Design review of a minibinder against an FHA domain-containing protein from a Phycisphaerae bacterium

Target sequence: MASLLIISGPNDGEFYSIKGDTLIGRGDDCTIQIADERASRHHSKVVIDSSVMVPGTNVAKKRFILSDMGSSNGTYSNGSPIDGEQVLKDGQTIGIGGTTILFTTRDYTTAEEALEEITNIGQGTLADAPSHWPMSDSWREERTVTD

Starting binder sequence: SPSLMQRLLNLIKKIKKNYKKSPKPAKELIKSVEKNLKKFSLINLIVLKIRIKLAMERIAKEADEEDKEGKKMYEELDKLYKKVKKEYEKKAKQ

Modelled complex:
């Protein structure tokens, strides 16, 4: 199972299980509607790709593919703008305007389970945090969304 | 002995579980977070602000309009949440 936890922005703390194609944006027709004024109505999309098999088996290799929907401010992955489609990896962040979202493939069913893992990491020092977790969101830019 | 973060998270759990028993956990949380605000890592700031927000949402859900202590605690935690959020945003831009 894969999930999205909003870790920064107006919707921080919100948690979503990925059950199918997931459209993210300000629009009320989005799967995940965020209240971020720097986000486009249809900003980013995550789709599930099961078309590739695990080598030497008949088992589908599930991949989660992030793409930008032509947004005004772009979609960011781990602080860098994406160009085309990108396969998401566990612990990766997605940047949409001032909103930062944590992607996880770990076996969580609730926000509290995901926060508990983040909490357990935080009980140590910063040196104990996984290197791919968000350490900066300097990628953010101040832009007026025109759509 | 428990780390500073572990002690702070335990205080937040007490607030979320039963804020009406005592204002002491919230007062201790606010004092300690404010004292150490600039020392927290980005990860710790994320954890603190989200956990504080969830405790505030629990209070808002359970407090009725006559719960003046709950309203006061919510307002004090909201001020703390905004301070932690602002520090997170400052460090995240570096």
């Amino acid at each position: 199972m894969a999930s999205l936890l909003i870790i920064s922005g107006p919707n921080d703390g919100e948690f979503y299980s990925i059950k199918g194609d997931t459209l993210i944006g300000r629009g009320d027709d989005c799967t995940i509607q965020i209240a971020d004024e720097r986000a486009s109505r249809h900003h980013s999309k995550v789709v599930i790709d099961s078309s590739v098999m695990v080598p030497g088996t008949n088992v589908a290799k599930k991949r989660f593919i992030l793409s930008d929907m032509g947004s005004s401010n772009g979609t960011y992955s781990n602080g860098s703008p994406i160009d085309g489609e990108q396969v998401l990896k566990d612990g990766q962040t997605i940047g949409i305007g001032g909103t930062t979202i944590l992607f996880t493939t770990r076996d969580y069913t609730t926000a509290e389970e995901a926060l508990e893992e983040i909490t357990n990491i935080g009980q140590g020092t910063l040196a104990d945090a996984p290197s791919h977790w968000p350490m900066s969101d300097s990628w953010r830019e101040e832009r007026t969304v025109t759509d | 002995s428990p780390s500073l973060m572990q002690r702070l998270l335990n205080l937040i759990k007490k607030i979320k579980k039963n804020y009406k028993k005592s204002p002491k956990p919230a007062k201790e949380l606010i004092k300690s977070v404010e004292k150490n605000l600039k020392k927290f890592s980005l990860i710790n700031l994320i954890v603190l602000k989200i956990r504080i927000k969830l405790a505030m949402e629990r209070i808002a859900k359970e407090a009725d309009e006559e719960d003046k202590e709950g309203k006061k605690m919510y307002e004090e935690l909201d001020k703390l949440y905004k301070k932690v959020k602002k520090e997170y945003e400052k460090k995240a831009k570096q």

All structures and binding outcomes here are computed predictions, not measurements.

The first variant makes the binder mutations S3→T, K49→R and A92→T. Loop residue S3 grazes target Q123. K49, in helix 3, hydrogen-bonds to the target's I7 backbone and salt-bridges to its D12, while A92, in helix 4, makes backbone hydrogen bonds with target S136 and D137. Predicted binding deteriorates against the starting design, which remains the baseline. No reliable pose emerges, but arginine's broader head may fit the lysine site poorly.

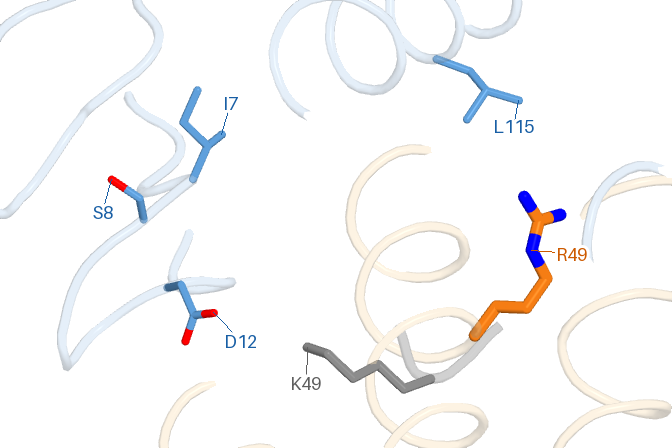
K49→R near target I7, S8 and D12, with the old side chain gray, the new one orange and target residues blue. Throughout, dashed lines are the polar contacts of just the one model drawn; the text follows the consensus of the predictions, so the two can differ.

Next come L42→F and I50→V, in helix 3. L42 brushes target P134, and I50 rests on target I7 and L115. Following these mutations, the binder is predicted to bind more weakly. Its placement is uncertain, though valine may be too short to fill that hydrophobic space.

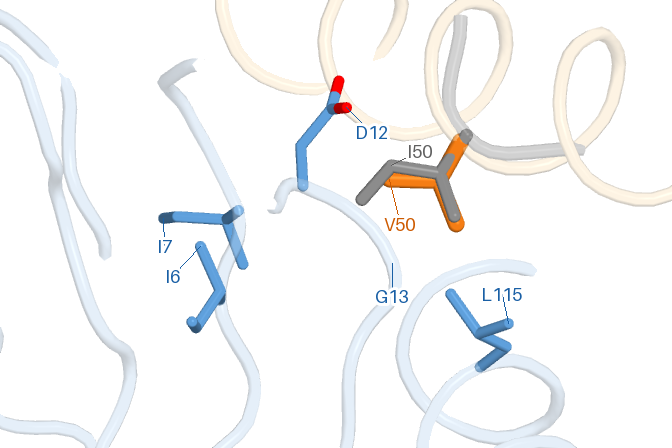
I50→V overlaid on the baseline pose, near target I7, D12 and L115.

M5→F, L42→E and K53→R follow. M5, in helix 1, and L42 only skim target Q123 and P134 respectively, whereas K53, in helix 3, bonds to both the backbone and carboxylate of target D12. The computed outcome is a loss of binding, without a dependable pose. Arginine keeps the charge but possibly not the geometry.

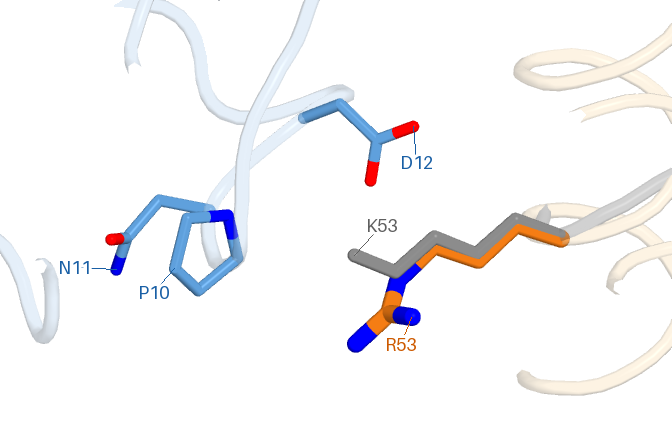
K53→R overlaid on the baseline pose, near target P10, N11 and D12.

Another variant combines I46→Y, Y81→H and K93→H. I46, in helix 3, sits against target I7. In helix 4, Y81 hydrogen-bonds to target D12 and K93 grazes target S138. Predicted binding seems weaker than the baseline's. The pose is unresolved, but tyrosine might crowd the interface, and histidine might not reach the aspartate.

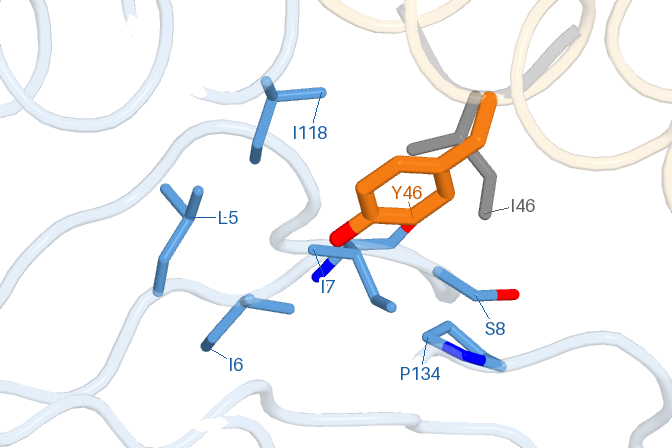
I46→Y overlaid on the baseline pose, near target I7, I118 and P134.

I50→L and L54→F both fall in helix 3, where I50 contacts target I7 and L115, and L54 scarcely reaches the latter. This variant is expected to bind more tightly and becomes the baseline. In a shifted pose, L50 meets target D12 and L115, F54 covers target G13, A111, E112 and L115, and binder I43 gains target G122. The ring plausibly fills space between the target's strand and helix, although neither mutation is tested alone.

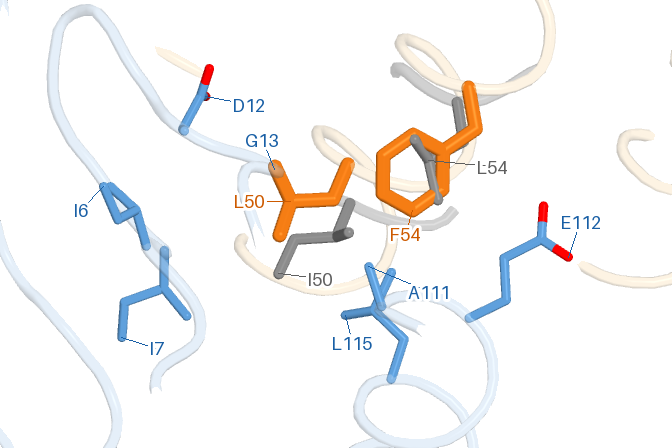
I50→L and L54→F near target D12, G13, A111, E112 and L115.

K49→R is now paired with Y81→M. Both original residues bond to target D12, and K49 also holds the target's I7 backbone. Predicted binding deteriorates sharply, leaving no credible pose. Methionine cannot replace tyrosine's hydroxyl, so the two changes may together undo the polar network around the aspartate.

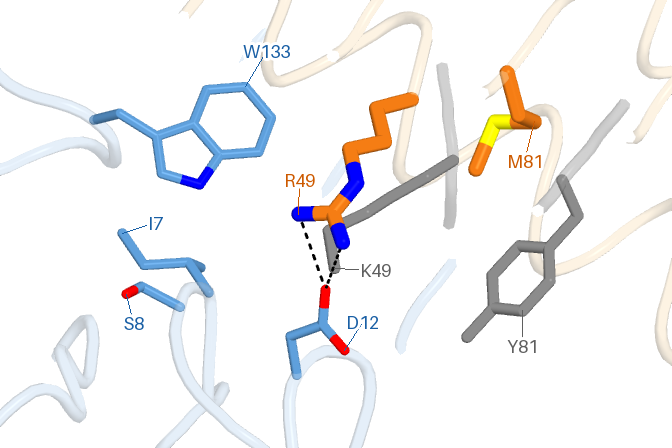
K49→R and Y81→M near target I7, S8 and D12.

The next mutations are I43→V and Y88→F. I43, in helix 3, contacts target G122 and W139, and Y88, in helix 4, lies on target S8. Afterwards the binder is predicted to bind about as strongly as before, and the baseline stands. The pose moves, V43 keeps only target W139, F88 stays on target S8, and binder K85 gains a hydrogen bond to the target's G9 backbone. The tyrosine hydroxyl appears dispensable.

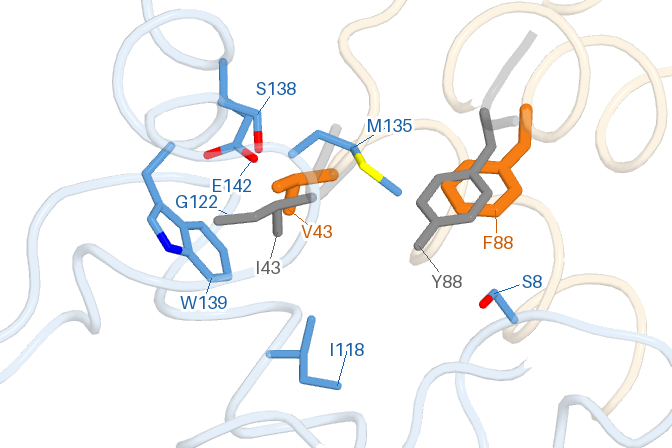
I43→V and Y88→F near target S8, G122 and W139.

S41→Q changes a loop residue with no lasting target contact, while V47→S changes a helix 3 residue resting on target T119. The modelled outcome is a loss of binding, with no settled pose. A small polar serine probably covers the target helix less well than valine.

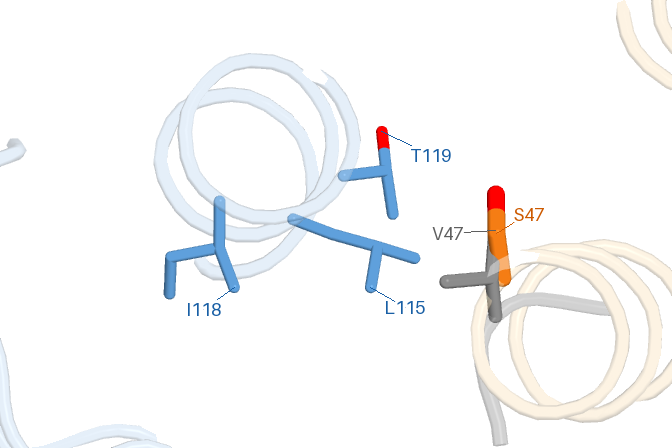
V47→S near target L115, I118 and T119.

L9→I comes with L50→I. L9, in helix 1, brushes target T119 and Q123, and L50 contacts target D12 and L115. Predicted binding seems level with the baseline, which is retained. I9 settles on target T119, and I50 on target G13 and L115. Binder R51 gains a salt bridge to target E112, and binder K53 a hydrogen bond to the target's P10 backbone. Either isomer apparently serves at 50, suggesting that F54 supplied much of the earlier gain.

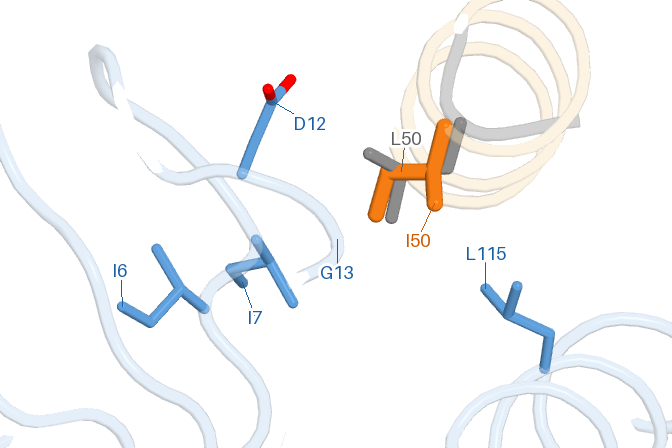
L50→I near target D12, G13 and L115.

L50→F and F54→Y enlarge two neighbors. L50 touches target D12 and L115, and F54 spans target G13, A111, E112 and L115. This variant is expected to bind far less tightly. No pose is trustworthy, but a second ring may overfill the site, or the hydroxyl may be buried without a partner.

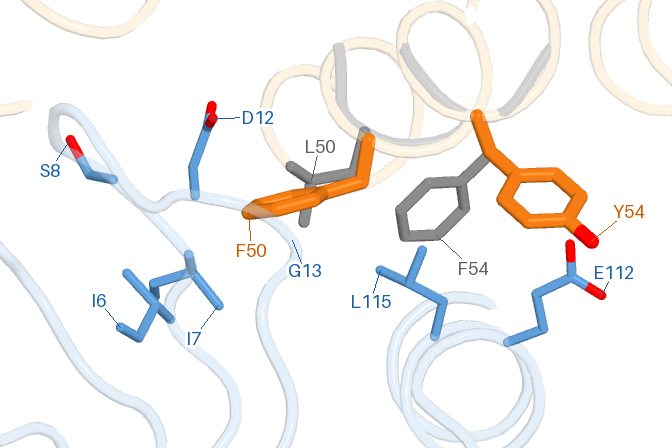
L50→F and F54→Y overlaid on the baseline pose, near target I7, G13, E112 and L115.

M56→A and R58→K alter helix 3 residues that make no steady contact, alongside Y88→F at the contact with target S8. Predicted binding improves, and all three are carried forward. As the pose shifts, F88 adds target M135 and W139, and binder K85 bonds to the target's G9 backbone and salt-bridges to its D12. Binder I43 leaves target G122, and A56 and K58 remain off the interface. Phenylalanine may suit these nonpolar partners, but its earlier neutral result with I43→V leaves the credit uncertain.

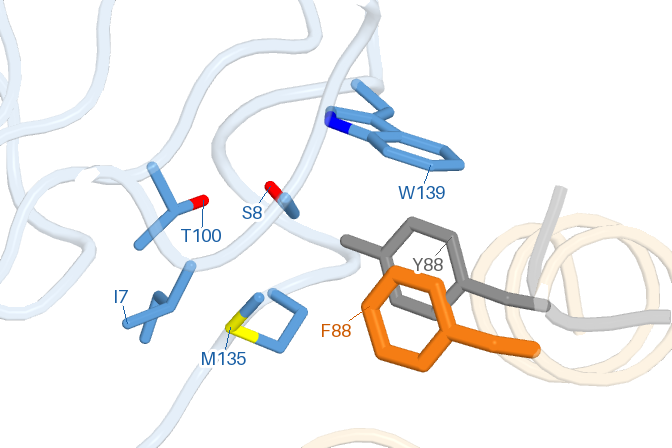
Y88→F near target S8, M135 and W139.

K16→F and E66→D are tried together. K16, in helix 1, salt-bridges to target E112, while loop residue E66 has no regular partner. With these mutations, the binder is predicted to bind much more weakly, and no convincing pose forms. The lost salt bridge could matter in this background, as could an altered loop.

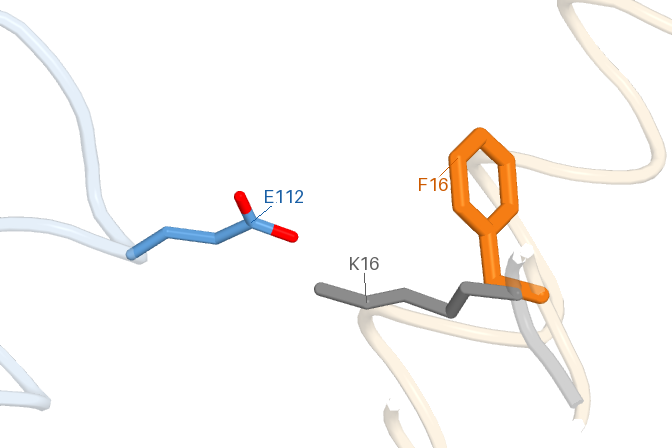
K16→F overlaid on the baseline pose, near target E112.

M5→F returns with Y74→A, in helix 4. Neither old residue consistently touches the target. The computed outcome is a gain in binding, making this the baseline. F5 now lies against target Q123, while A74 makes no steady contact. The ring may extend the interface, though it also appeared in an earlier losing combination and the alanine could act indirectly.

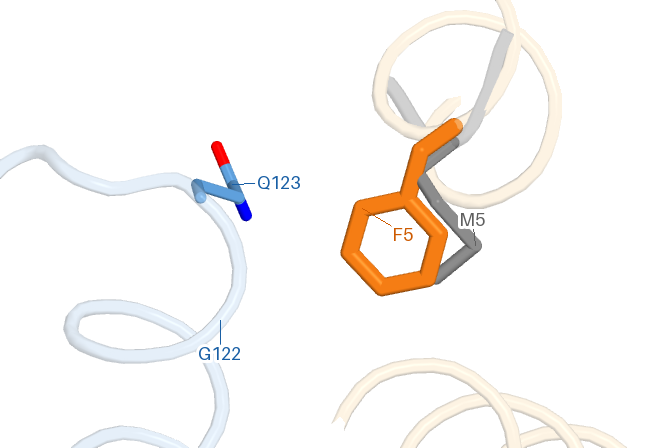
M5→F near target G122 and Q123.

L9→I, K16→F and R51→A come next. L9 skims target T119 and Q123, K16 pairs with target E112, and R51, in helix 3, rests on target L115 and hydrogen-bonds to target T119. Predicted binding seems stronger than the baseline's, and all three are kept. I9 contacts target T119, F16 covers target A111, E112 and L115, and A51 only brushes the target helix. Binder K13 gains target T119 and a salt bridge to target E116. Binder L50 trades target L115 for I118, while binder I46 and F54 lose target I7 and A111 respectively. Since K16→F previously accompanied a large loss, removing the arginine may be what gives the ring room.

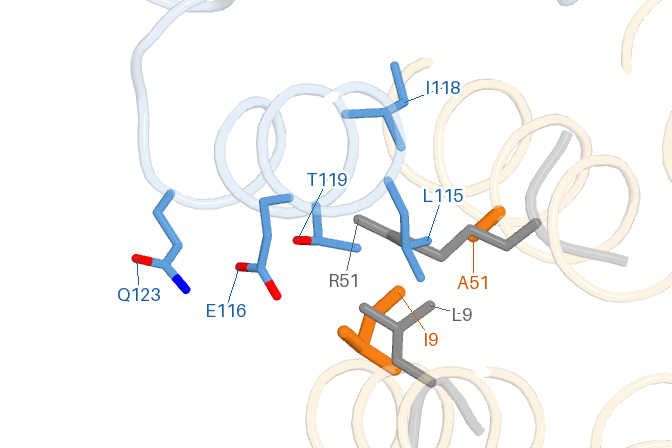
R51→A and L9→I near target L115, I118, T119 and Q123.

I43→V is then combined with K93→A. I43 lightly touches target G122, A127 and W133, and K93 has no stable contact. This variant is expected to bind about as well as the baseline and is not adopted. V43 meets target L126 and A93 stays clear, suggesting that both positions are peripheral.

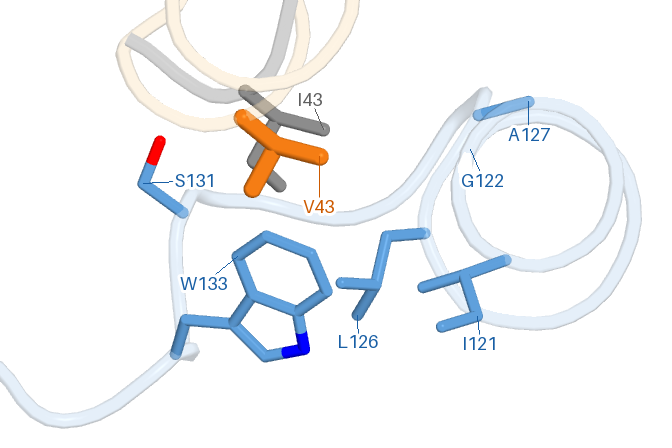
I43→V near target G122, L126, A127 and W133.

L50→V is paired with A51→K. L50 sits against target I7, D12 and I118, while A51 grazes target L115, I118 and T119. Predicted binding deteriorates severely, with no reliable pose. Valine may again underfill its site, and lysine may crowd the space the arginine vacated.

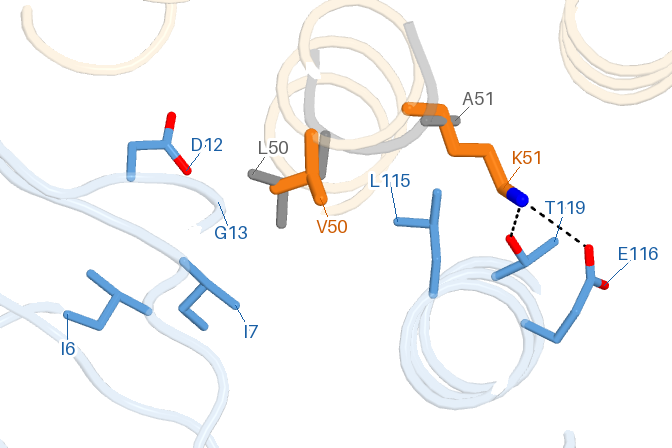
L50→V and A51→K near target I7, D12, L115 and T119.

I46→R and F88→H replace residues lying on target W133 and S8, respectively. Following these mutations, the binder is predicted to bind far more weakly. R46 contacts target I7, H88 hardly reaches target S8, and packing against target D12 passes from binder K85 to K49. A charge beside a hydrophobic strand and a smaller, more polar ring probably both fit poorly.

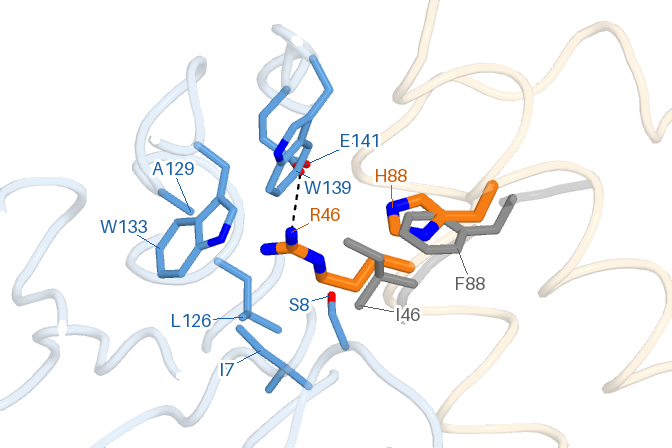
I46→R and F88→H near target I7, S8 and W133.

The best design is the baseline established by L9→I, K16→F and R51→A. It also carries M5→F, I50→L, L54→F, M56→A, R58→K, Y74→A and Y88→F. It is predicted to bind far better than the start, with a confidently modelled interface.

Final binder sequence: SPSLFQRLINLIKKIFKNYKKSPKPAKELIKSVEKNLKKFSLINLIVLKLAIKFAAEKIAKEADEEDKEGKKMAEELDKLYKKVKKEFEKKAKQ

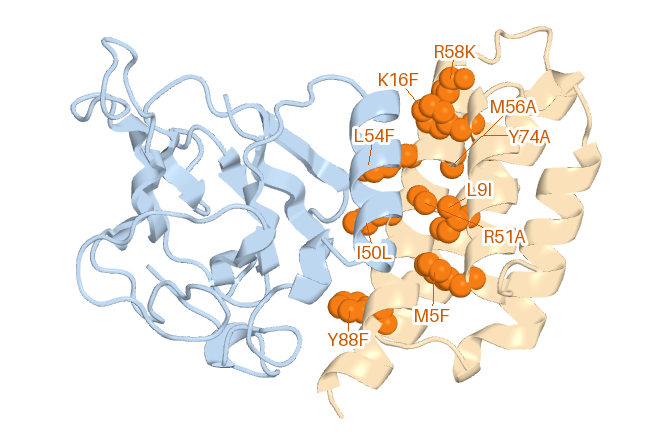
The final complex, with the target pale blue, the binder pale orange and side chains that differ from the start shown as orange spheres.

The predictions favor a polar network around target D12, formed by binder K49, K53, Y81 and K85, with the lysines also bonding to the target backbone. Beside it they favor hydrophobic coverage: leucine or isoleucine at binder 50, valine at 47 against target I118 and I121, and phenylalanine at 54 across target G13, F15, A114, L115 and I118. Binder I9, K13 and F16 line the target helix, with F16 favored in the company of a small residue at 51. Binder I46, F88 and A92 cover target W133, S8 and W139, respectively.

The predictions disfavor variants with arginine at binder 49 or 53, no tyrosine at 81, valine or phenylalanine at 50, tyrosine at 54, polar residues at 46 or 47, histidine at 88, or lysine at 51 alongside F16. Every mutation was tested in combination, so these preferences remain inferences.